Researcher: The target is the NYN domain-containing protein from Helicobacter pylori.

Its sequence is: MEKIETTIFVDWENLHPDLEAIQETDERLKKPNFNFNNPEQLLALIRSFLEPEEELKRIYFYVSEPFTEAEPRIRGNKNEELEKYKEKNPKDYEERVNKSGIMQSFNHAIAQQNQVKLRVGRIKFKFVYKFEDKEVYNGLEAEILIPYLKLRQKQVDALLAHDITKLYCTKQGGCILLFSKDTDFVPVLEAAWEKGFEYSLLTFKKAPILSLQT

The starting minibinder is: MRKRKTQATRFARALERLEEEAEELAKKASSSSSGSSSSKEQRLARELFADFAALLKSWLEDQKAEERF

Predicted structure:
Amino acid sequence: MEKIETTIFVDWENLHPDLEAIQETDERLKKPNFNFNNPEQLLALIRSFLEPEEELKRIYFYVSEPFTEAEPRIRGNKNEELEKYKEKNPKDYEERVNKSGIMQSFNHAIAQQNQVKLRVGRIKFKFVYKFEDKEVYNGLEAEILIPYLKLRQKQVDALLAHDITKLYCTKQGGCILLFSKDTDFVPVLEAAWEKGFEYSLLTFKKAPILSLQT
Amino acid sequence: MRKRKTQATRFARALERLEEEAEELAKKASSSSSGSSSSKEQRLARELFADFAALLKSWLEDQKAEERF
């Protein structure tokens, strides 16, 4: 039987919040039997979308680099801004450091999984000073200028599009599964289709997608 | 002419396979009187597939509800 070589692309920071939202809102999934943060269970879910005629060749798993405690890229003037952030928001800083450690452990474990290639995008961070309406209106006398750490994912979209393009430029047909709600990838998927690839753009977002039936 | 496979079709087929796997694990558990560790792993795998099936059912139900309106 002829098997279809299948490559899976997972935009984790796009996928993860949708899975968490479903687990929080569906009574059937509030039980602790399934853990989206368990790499083996997550990949078992992802693999369940493979058809019997599809042979998995690789899973590209895209993550952003974790925010590190030391922040070796923060030098000079940004170090002063970091220290002000830590002083004004010590609990938020602690939570980000803890989250970063969890992300590092998860990324390490997912990279060890069979047929998985971890792709790590950069982050860019900055400090945004603004008034937070919900926190102020809850009876707290907050300072007018409250610094917030904002993390922006960088390079992941470029890495993902590059990897898809490389695939359809170097292979003669196959199947592509992309786990993302970002329709900005439709053009590169259509290019793969024109080269003879089958593709599926898969999302767990529950909101109705007006173009879903095209 | 080539046809694109819809997301809904892929979800529906995945659900069918997950339900079949869960039924096969249930048959193995009922026919086996082996040690508790093997039965425990089979039970956990069945529960995992049931959770996957619930997730896909929830998604498919929402799609059908949206199509009605």

Modeller: Everything said here about structures and binding comes from computed predictions, not from measurements.

Researcher: The template is the best design so far, initially the starting one. What do D51S and L56F do in the binder's second helix?

Modeller: Predicted binding is essentially unchanged, so the template stays. Serine remains against target F34 but loses the aspartate's hydrogen bond to its backbone. Phenylalanine keeps the leucine's contact with target F49 and also reaches L45, so this hydrophobic patch seems to have room for a ring.

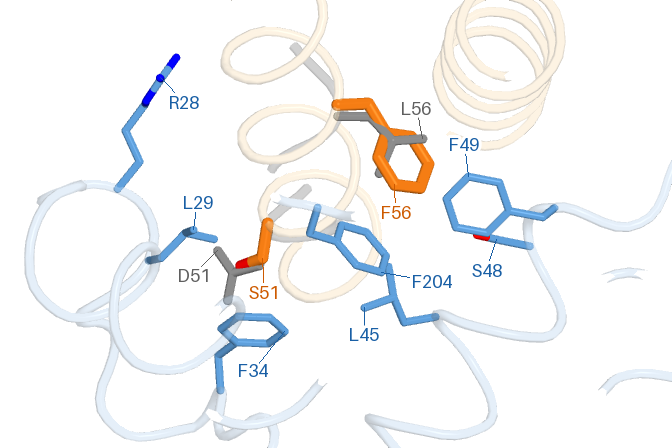
D51S and L56F near target F34, L45 and F49, with old side chains gray, new ones orange and target residues blue. In every panel, a dashed line is a polar contact in that particular model; only those that persist from model to model count as bonds in the text.

Researcher: The next candidate has Q7L and F11Q, in the first helix.

Modeller: Predicted binding is sharply reduced, and both are dropped. In the template, Q7 hydrogen-bonds to the backbone of target T203, and F11 lies against target F49, L202 and F204. The candidate has no reliable placement, so its contacts are unknown. A polar amide plausibly suits that oily patch poorly, but either mutation could be responsible.

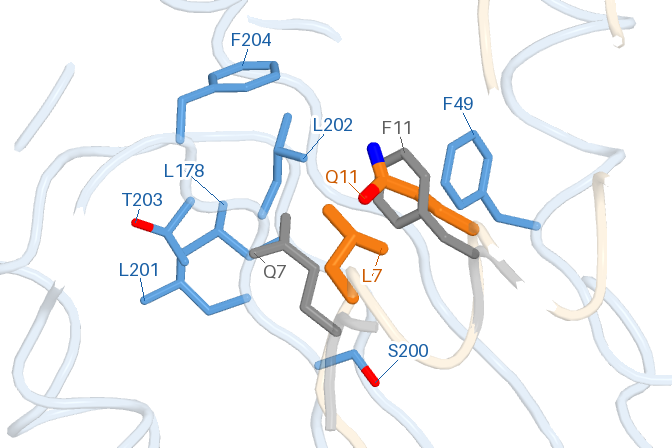
Q7L and F11Q with target F49, L202, T203 and F204.

Researcher: What about Q7Y with K57D, one in each helix?

Modeller: This pair greatly reduces predicted binding and is discarded. Again, no trustworthy bound arrangement emerges. The original K57 only grazes target R28, whereas Q7 fits against target L202 and T203. A bulky tyrosine may crowd that spot, though its effect cannot be separated from the charge reversal.

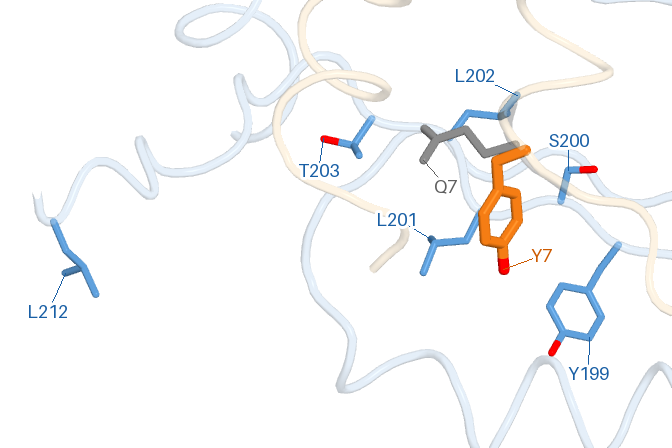
Q7Y beside target L201, L202 and T203.

Researcher: And R10K in the first helix, with F52S in the second?

Modeller: Predicted binding holds about level, and the template is retained. Lysine preserves the arginine's salt bridge to target E54, though not its hydrogen bonds to S200 and the F49 backbone. Serine touches only target L45, where phenylalanine also covered F34 and A44. The binder's own F49 now meets target A44, perhaps compensating.

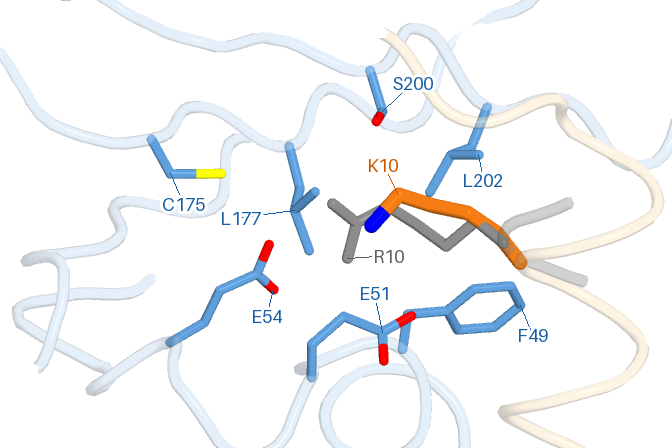
R10K among target F49, E54, S200 and L202.

Researcher: How does R2L, in the N-terminal loop, fare with R10H?

Modeller: There is a large reduction in predicted binding, so neither is kept. No dependable pose remains to inspect. The template's R2 forms a salt bridge with target E198, and its R10 with target E54. Histidine is shorter than arginine or lysine and mostly uncharged, so it may fail to pair with E54, although R2L could contribute.

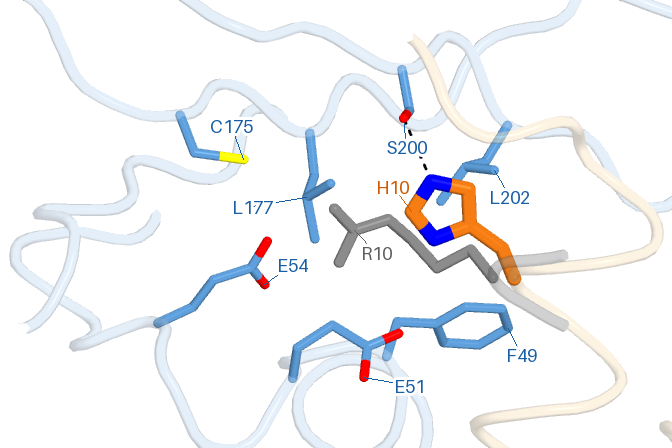
R10H with target F49, E54, L177 and S200.

Researcher: Next come K5Y in that loop and D62A in the second helix.

Modeller: Predicted binding is improved, and this candidate becomes the template. Tyrosine trades the lysine's salt bridge with target E51 for close contact with that residue and a hydrogen bond to E53, while its backbone bonds to target S200. Alanine rests against target K206, where aspartate formed a salt bridge. Those charge pairs appear dispensable, perhaps because water competes for them, but neither mutation can claim the gain alone.

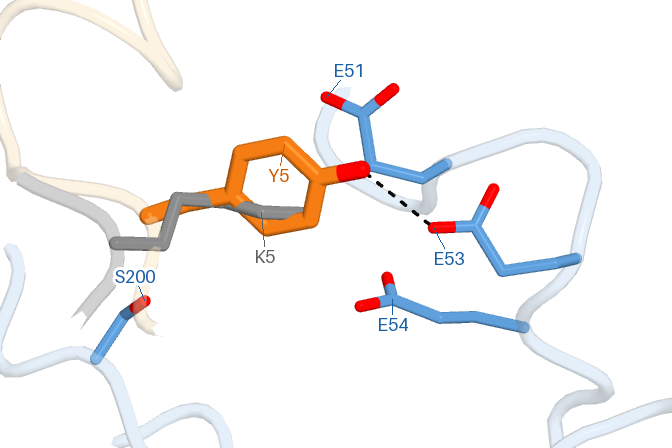
K5Y beside target E51, E53 and S200.

Researcher: What happens with L55N and S58D, both in the second helix?

Modeller: They reduce predicted binding severely, and the template stands. L55 sits in a hydrophobic pocket formed by target L19, I22, L29, L45 and F204, while S58 hydrogen-bonds to target D26 and K206. The candidate cannot be placed with confidence. Burying a polar asparagine is probably costly, and the new aspartate may repel D26.

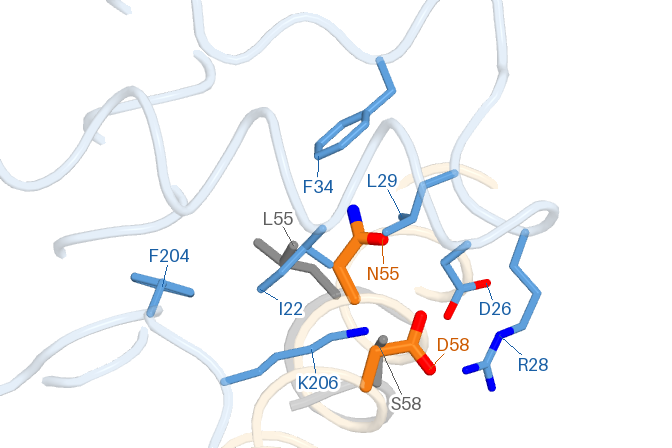
L55N and S58D laid onto the earlier design's pose, with target I22, D26, L29 and F204.

Researcher: Take K3P in the N-terminal loop, with E61D in the second helix.

Modeller: Predicted binding is reduced, so both are left behind. K3 makes a backbone hydrogen bond with target E198, whereas proline, which has no backbone NH and restricts the chain's shape, hardly meets it. The shorter aspartate loses the glutamate's salt bridge to target R28. Binder R2 also slips off target W193 and G196, suggesting that the loop rearranges.

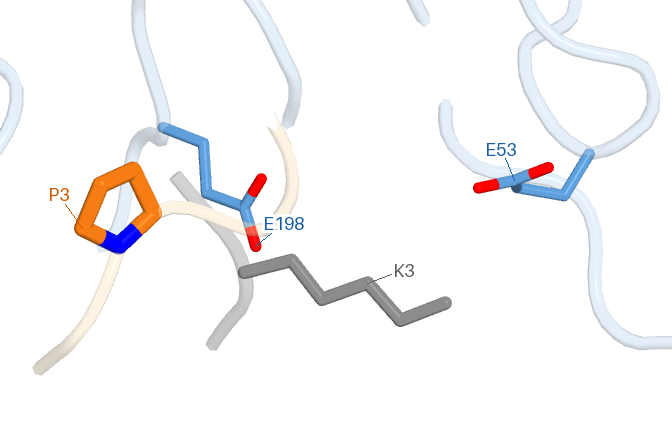
K3P near target E53 and E198.

Researcher: How about R2P in the same loop, with F52M in the second helix?

Modeller: These improve predicted binding and both enter the template. Proline gives up the arginine's contacts around target W193 and E198, but binder K3 now lies along target E198 and Y199, and binder R4 reaches target I4. Flexible methionine keeps the phenylalanine's hydrophobic contacts with target F34, A44 and L45. The loop may settle better, though the contacts do not clearly explain the gain.

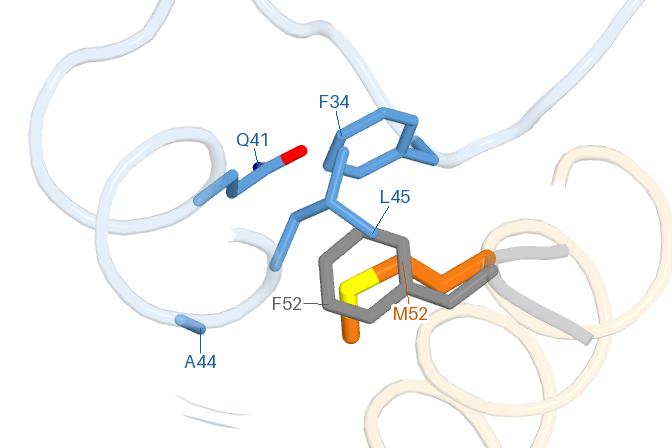
F52M against target F34, Q41, A44 and L45.

Researcher: What do A54L and W59H do in the second helix?

Modeller: Predicted binding is about the same, and neither is adopted. Leucine reaches target R28 and L29, where alanine only skimmed L29. Histidine retains the tryptophan's contact with target F204 and its hydrogen bond to the K205 backbone, but loses the bond to T203. A smaller ring seems sufficient here.

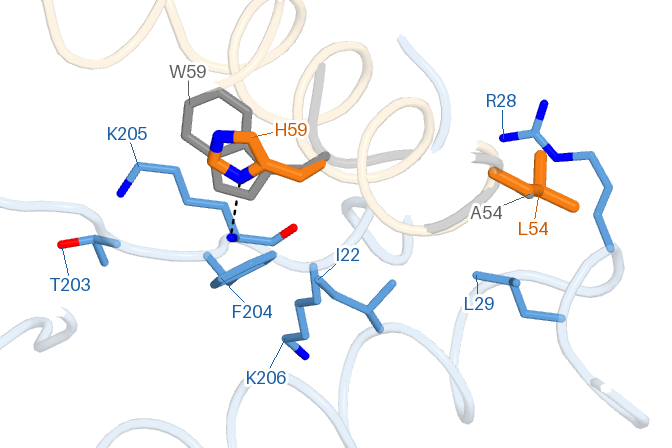
W59H and A54L with target R28, L29, F204 and K205.

Researcher: And W59H paired with L48I, in the same helix?

Modeller: This combination improves predicted binding and becomes the template. Isoleucine keeps the leucine's contacts with target F34 and Q41 and adds N33. Histidine behaves as before, and binder F11 again gains contact with target L202 and T203. The comparison points toward the branched isoleucine fitting better, but it could depend on histidine, or A54L could have masked a benefit earlier.

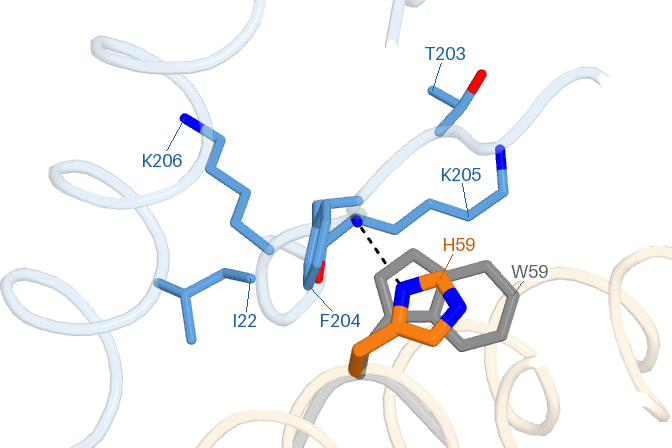
W59H beside target T203, F204, K205 and K206.

Researcher: The next candidate carries Q7F in the first helix and L55F in the second.

Modeller: Here predicted binding is reduced, and the template is unaltered. F7 touches target L202 and T203 but cannot make the glutamine's hydrogen bonds to the L201 and T203 backbone. F55 loses the leucine's contacts with target L19 and F204 and reaches Q23, L29 and F36. Either ring may be too bulky, even though the one at 55 is suitably hydrophobic.

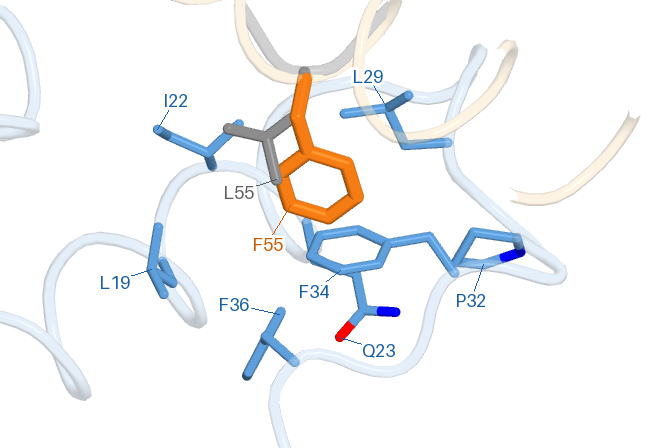
L55F among target L19, I22, Q23, L29, F34 and F36.

Researcher: What of L44M and E61S, toward opposite ends of the second helix?

Modeller: They leave predicted binding effectively unchanged and are not carried forward. Methionine touches target N33 just as leucine does. Serine gives up the salt bridge to target R28 but also removes a negative charge near target D26, and these effects may cancel. That makes K3P the likelier cause of the earlier loss with E61D.

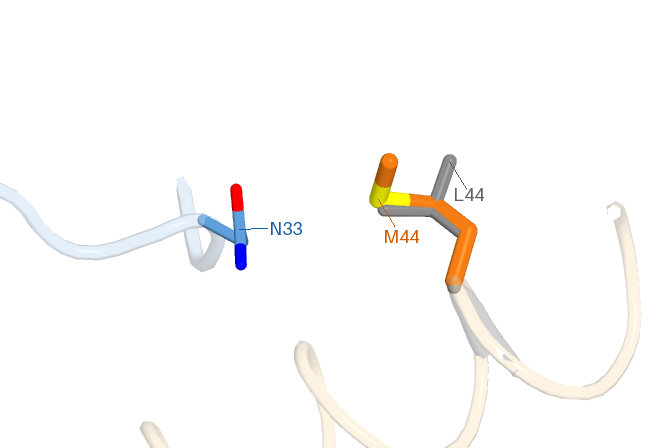
L44M next to target N33.

Researcher: And R4H in the N-terminal loop, with Q7S in the first helix?

Modeller: No real change in predicted binding results, so the template stays. Histidine replaces the arginine's salt bridges to target E53, E54 and E198 with a hydrogen bond to E198, and binder Y5 regains its backbone bond to target S200. Serine only brushes target L201 and L202. The glutamine's hydrogen bonds therefore look dispensable, so any harm from leucine or a ring at 7 more likely reflects shape or hydrophobicity.

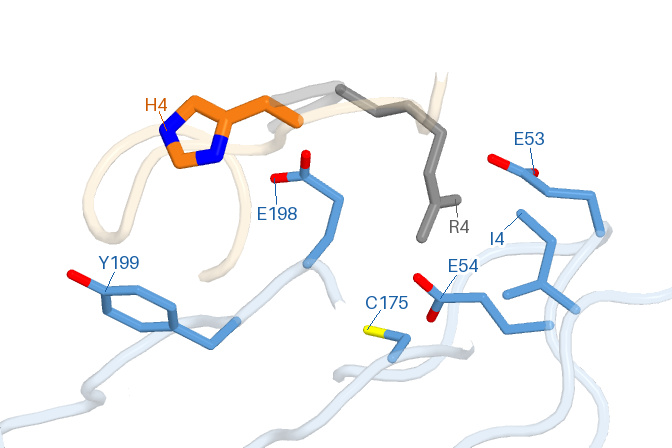
R4H among target I4, E53, E54 and E198.

Researcher: How do E47L and K57Q fare in the second helix?

Modeller: Predicted binding is much as before, and neither is kept. Leucine stays against target N33 without the glutamate's hydrogen bond. Glutamine lightly touches target R28, where lysine has no lasting contact. Both positions appear peripheral.

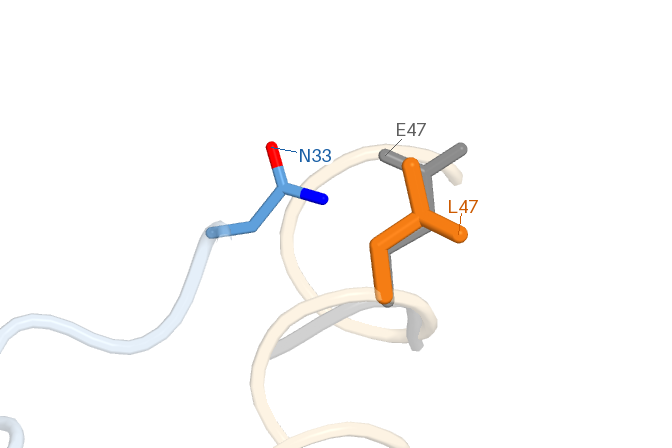
E47L beside target N33.

Researcher: What about E19Q in the first helix and A54I in the second?

Modeller: The template remains, with predicted binding about equal. Neither glutamate nor glutamine at 19 holds on to the target. Isoleucine extends to target R28 and L29, as leucine did, while binder M52 loses target A44. Extra bulk at this edge seems to buy little.

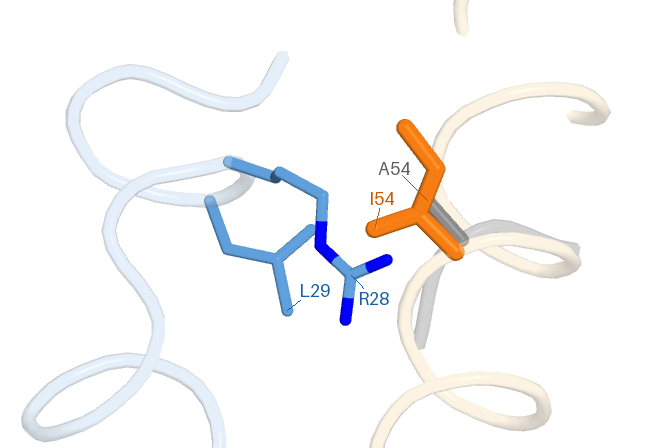
A54I near target R28 and L29.

Researcher: Suppose R4H and A54I are combined.

Modeller: Predicted binding is again essentially unchanged, and the pair is not adopted. Histidine exchanges the arginine's salt bridges for a hydrogen bond to target E198, and isoleucine reaches beyond alanine to target R28 and L29. With either partner mutation, losing the charge at 4 shows no clear cost, perhaps because the loop adjusts.

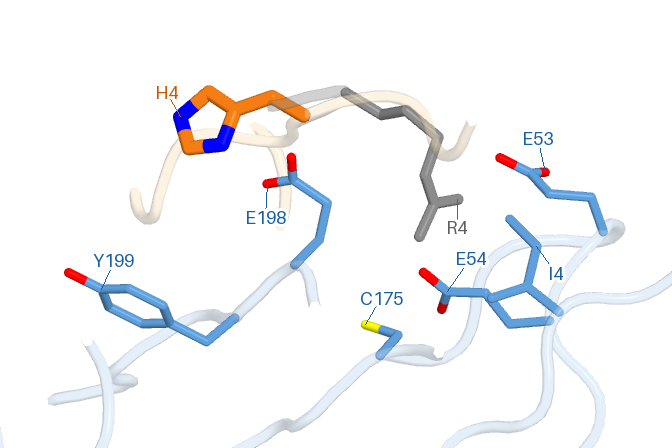
R4H with target E53, E54, E198 and Y199.

Researcher: And M1Y at the N-terminus, with A62Y in the second helix?

Modeller: These make no appreciable difference to predicted binding and are set aside. Y1 scarcely meets target W193, losing the methionine's close contact and backbone hydrogen bond. Y62 keeps the alanine's contacts with target K205 and K206 and adds A207. The changes may offset each other, or both may matter little.

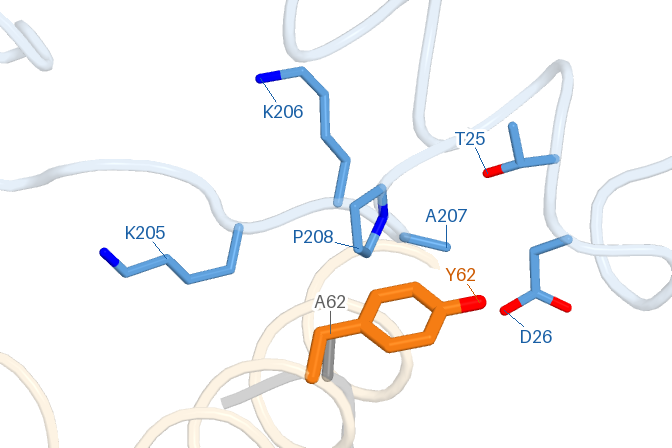
A62Y beside target K205, K206 and A207.

Researcher: Which design is best overall?

Modeller: The template carrying R2P, K5Y, L48I, F52M, W59H and D62A. Its predicted binding is greatly improved over the start, and its interface is modelled with confidence.

Its sequence is: MPKRYTQATRFARALERLEEEAEELAKKASSSSSGSSSSKEQRLAREIFADMAALLKSHLEAQKAEERF

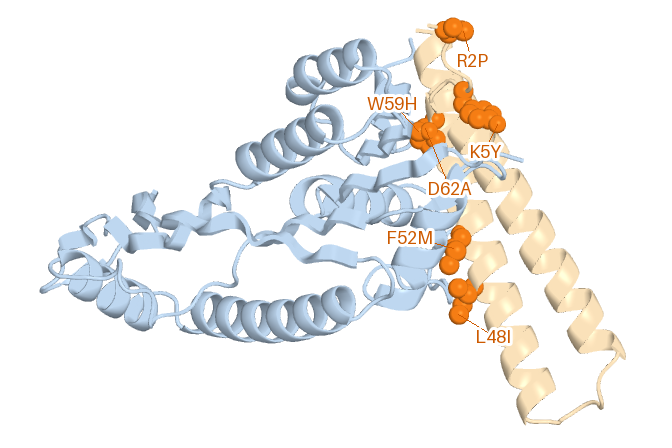
The final complex, with the target pale blue, the binder pale orange and side chains that differ from the start as orange spheres.

Researcher: What does this target want from a binder?

Modeller: The mutations come in pairs, so single positions are judged by inference. The predictions favor a hydrophobic center, with binder F11 against target F49, L202 and F204, and binder L55 in the pocket by target L19 and I22. Around these, they favor isoleucine at 48 and methionine at 52 near target F34, and a modest ring such as histidine at 59 against target F204.

On the polar side, they favor a long, positive side chain at binder position 10 for target E54, glutamine or serine at 7, and tyrosine at 5 beside target E51 and E53. Proline at 2 and alanine at 62 also belong to the favored design. Binder positions 4, 44, 47, 54 and 61 look tolerant, and added contacts at the edges do not reliably help.

The substitutions to avoid, each seen in candidates with reduced predicted binding, are polar amides at binder positions 11 and 55, leucine or a large ring at 7, a ring at 55, histidine at 10, proline at 3, and aspartate at 58 near target D26.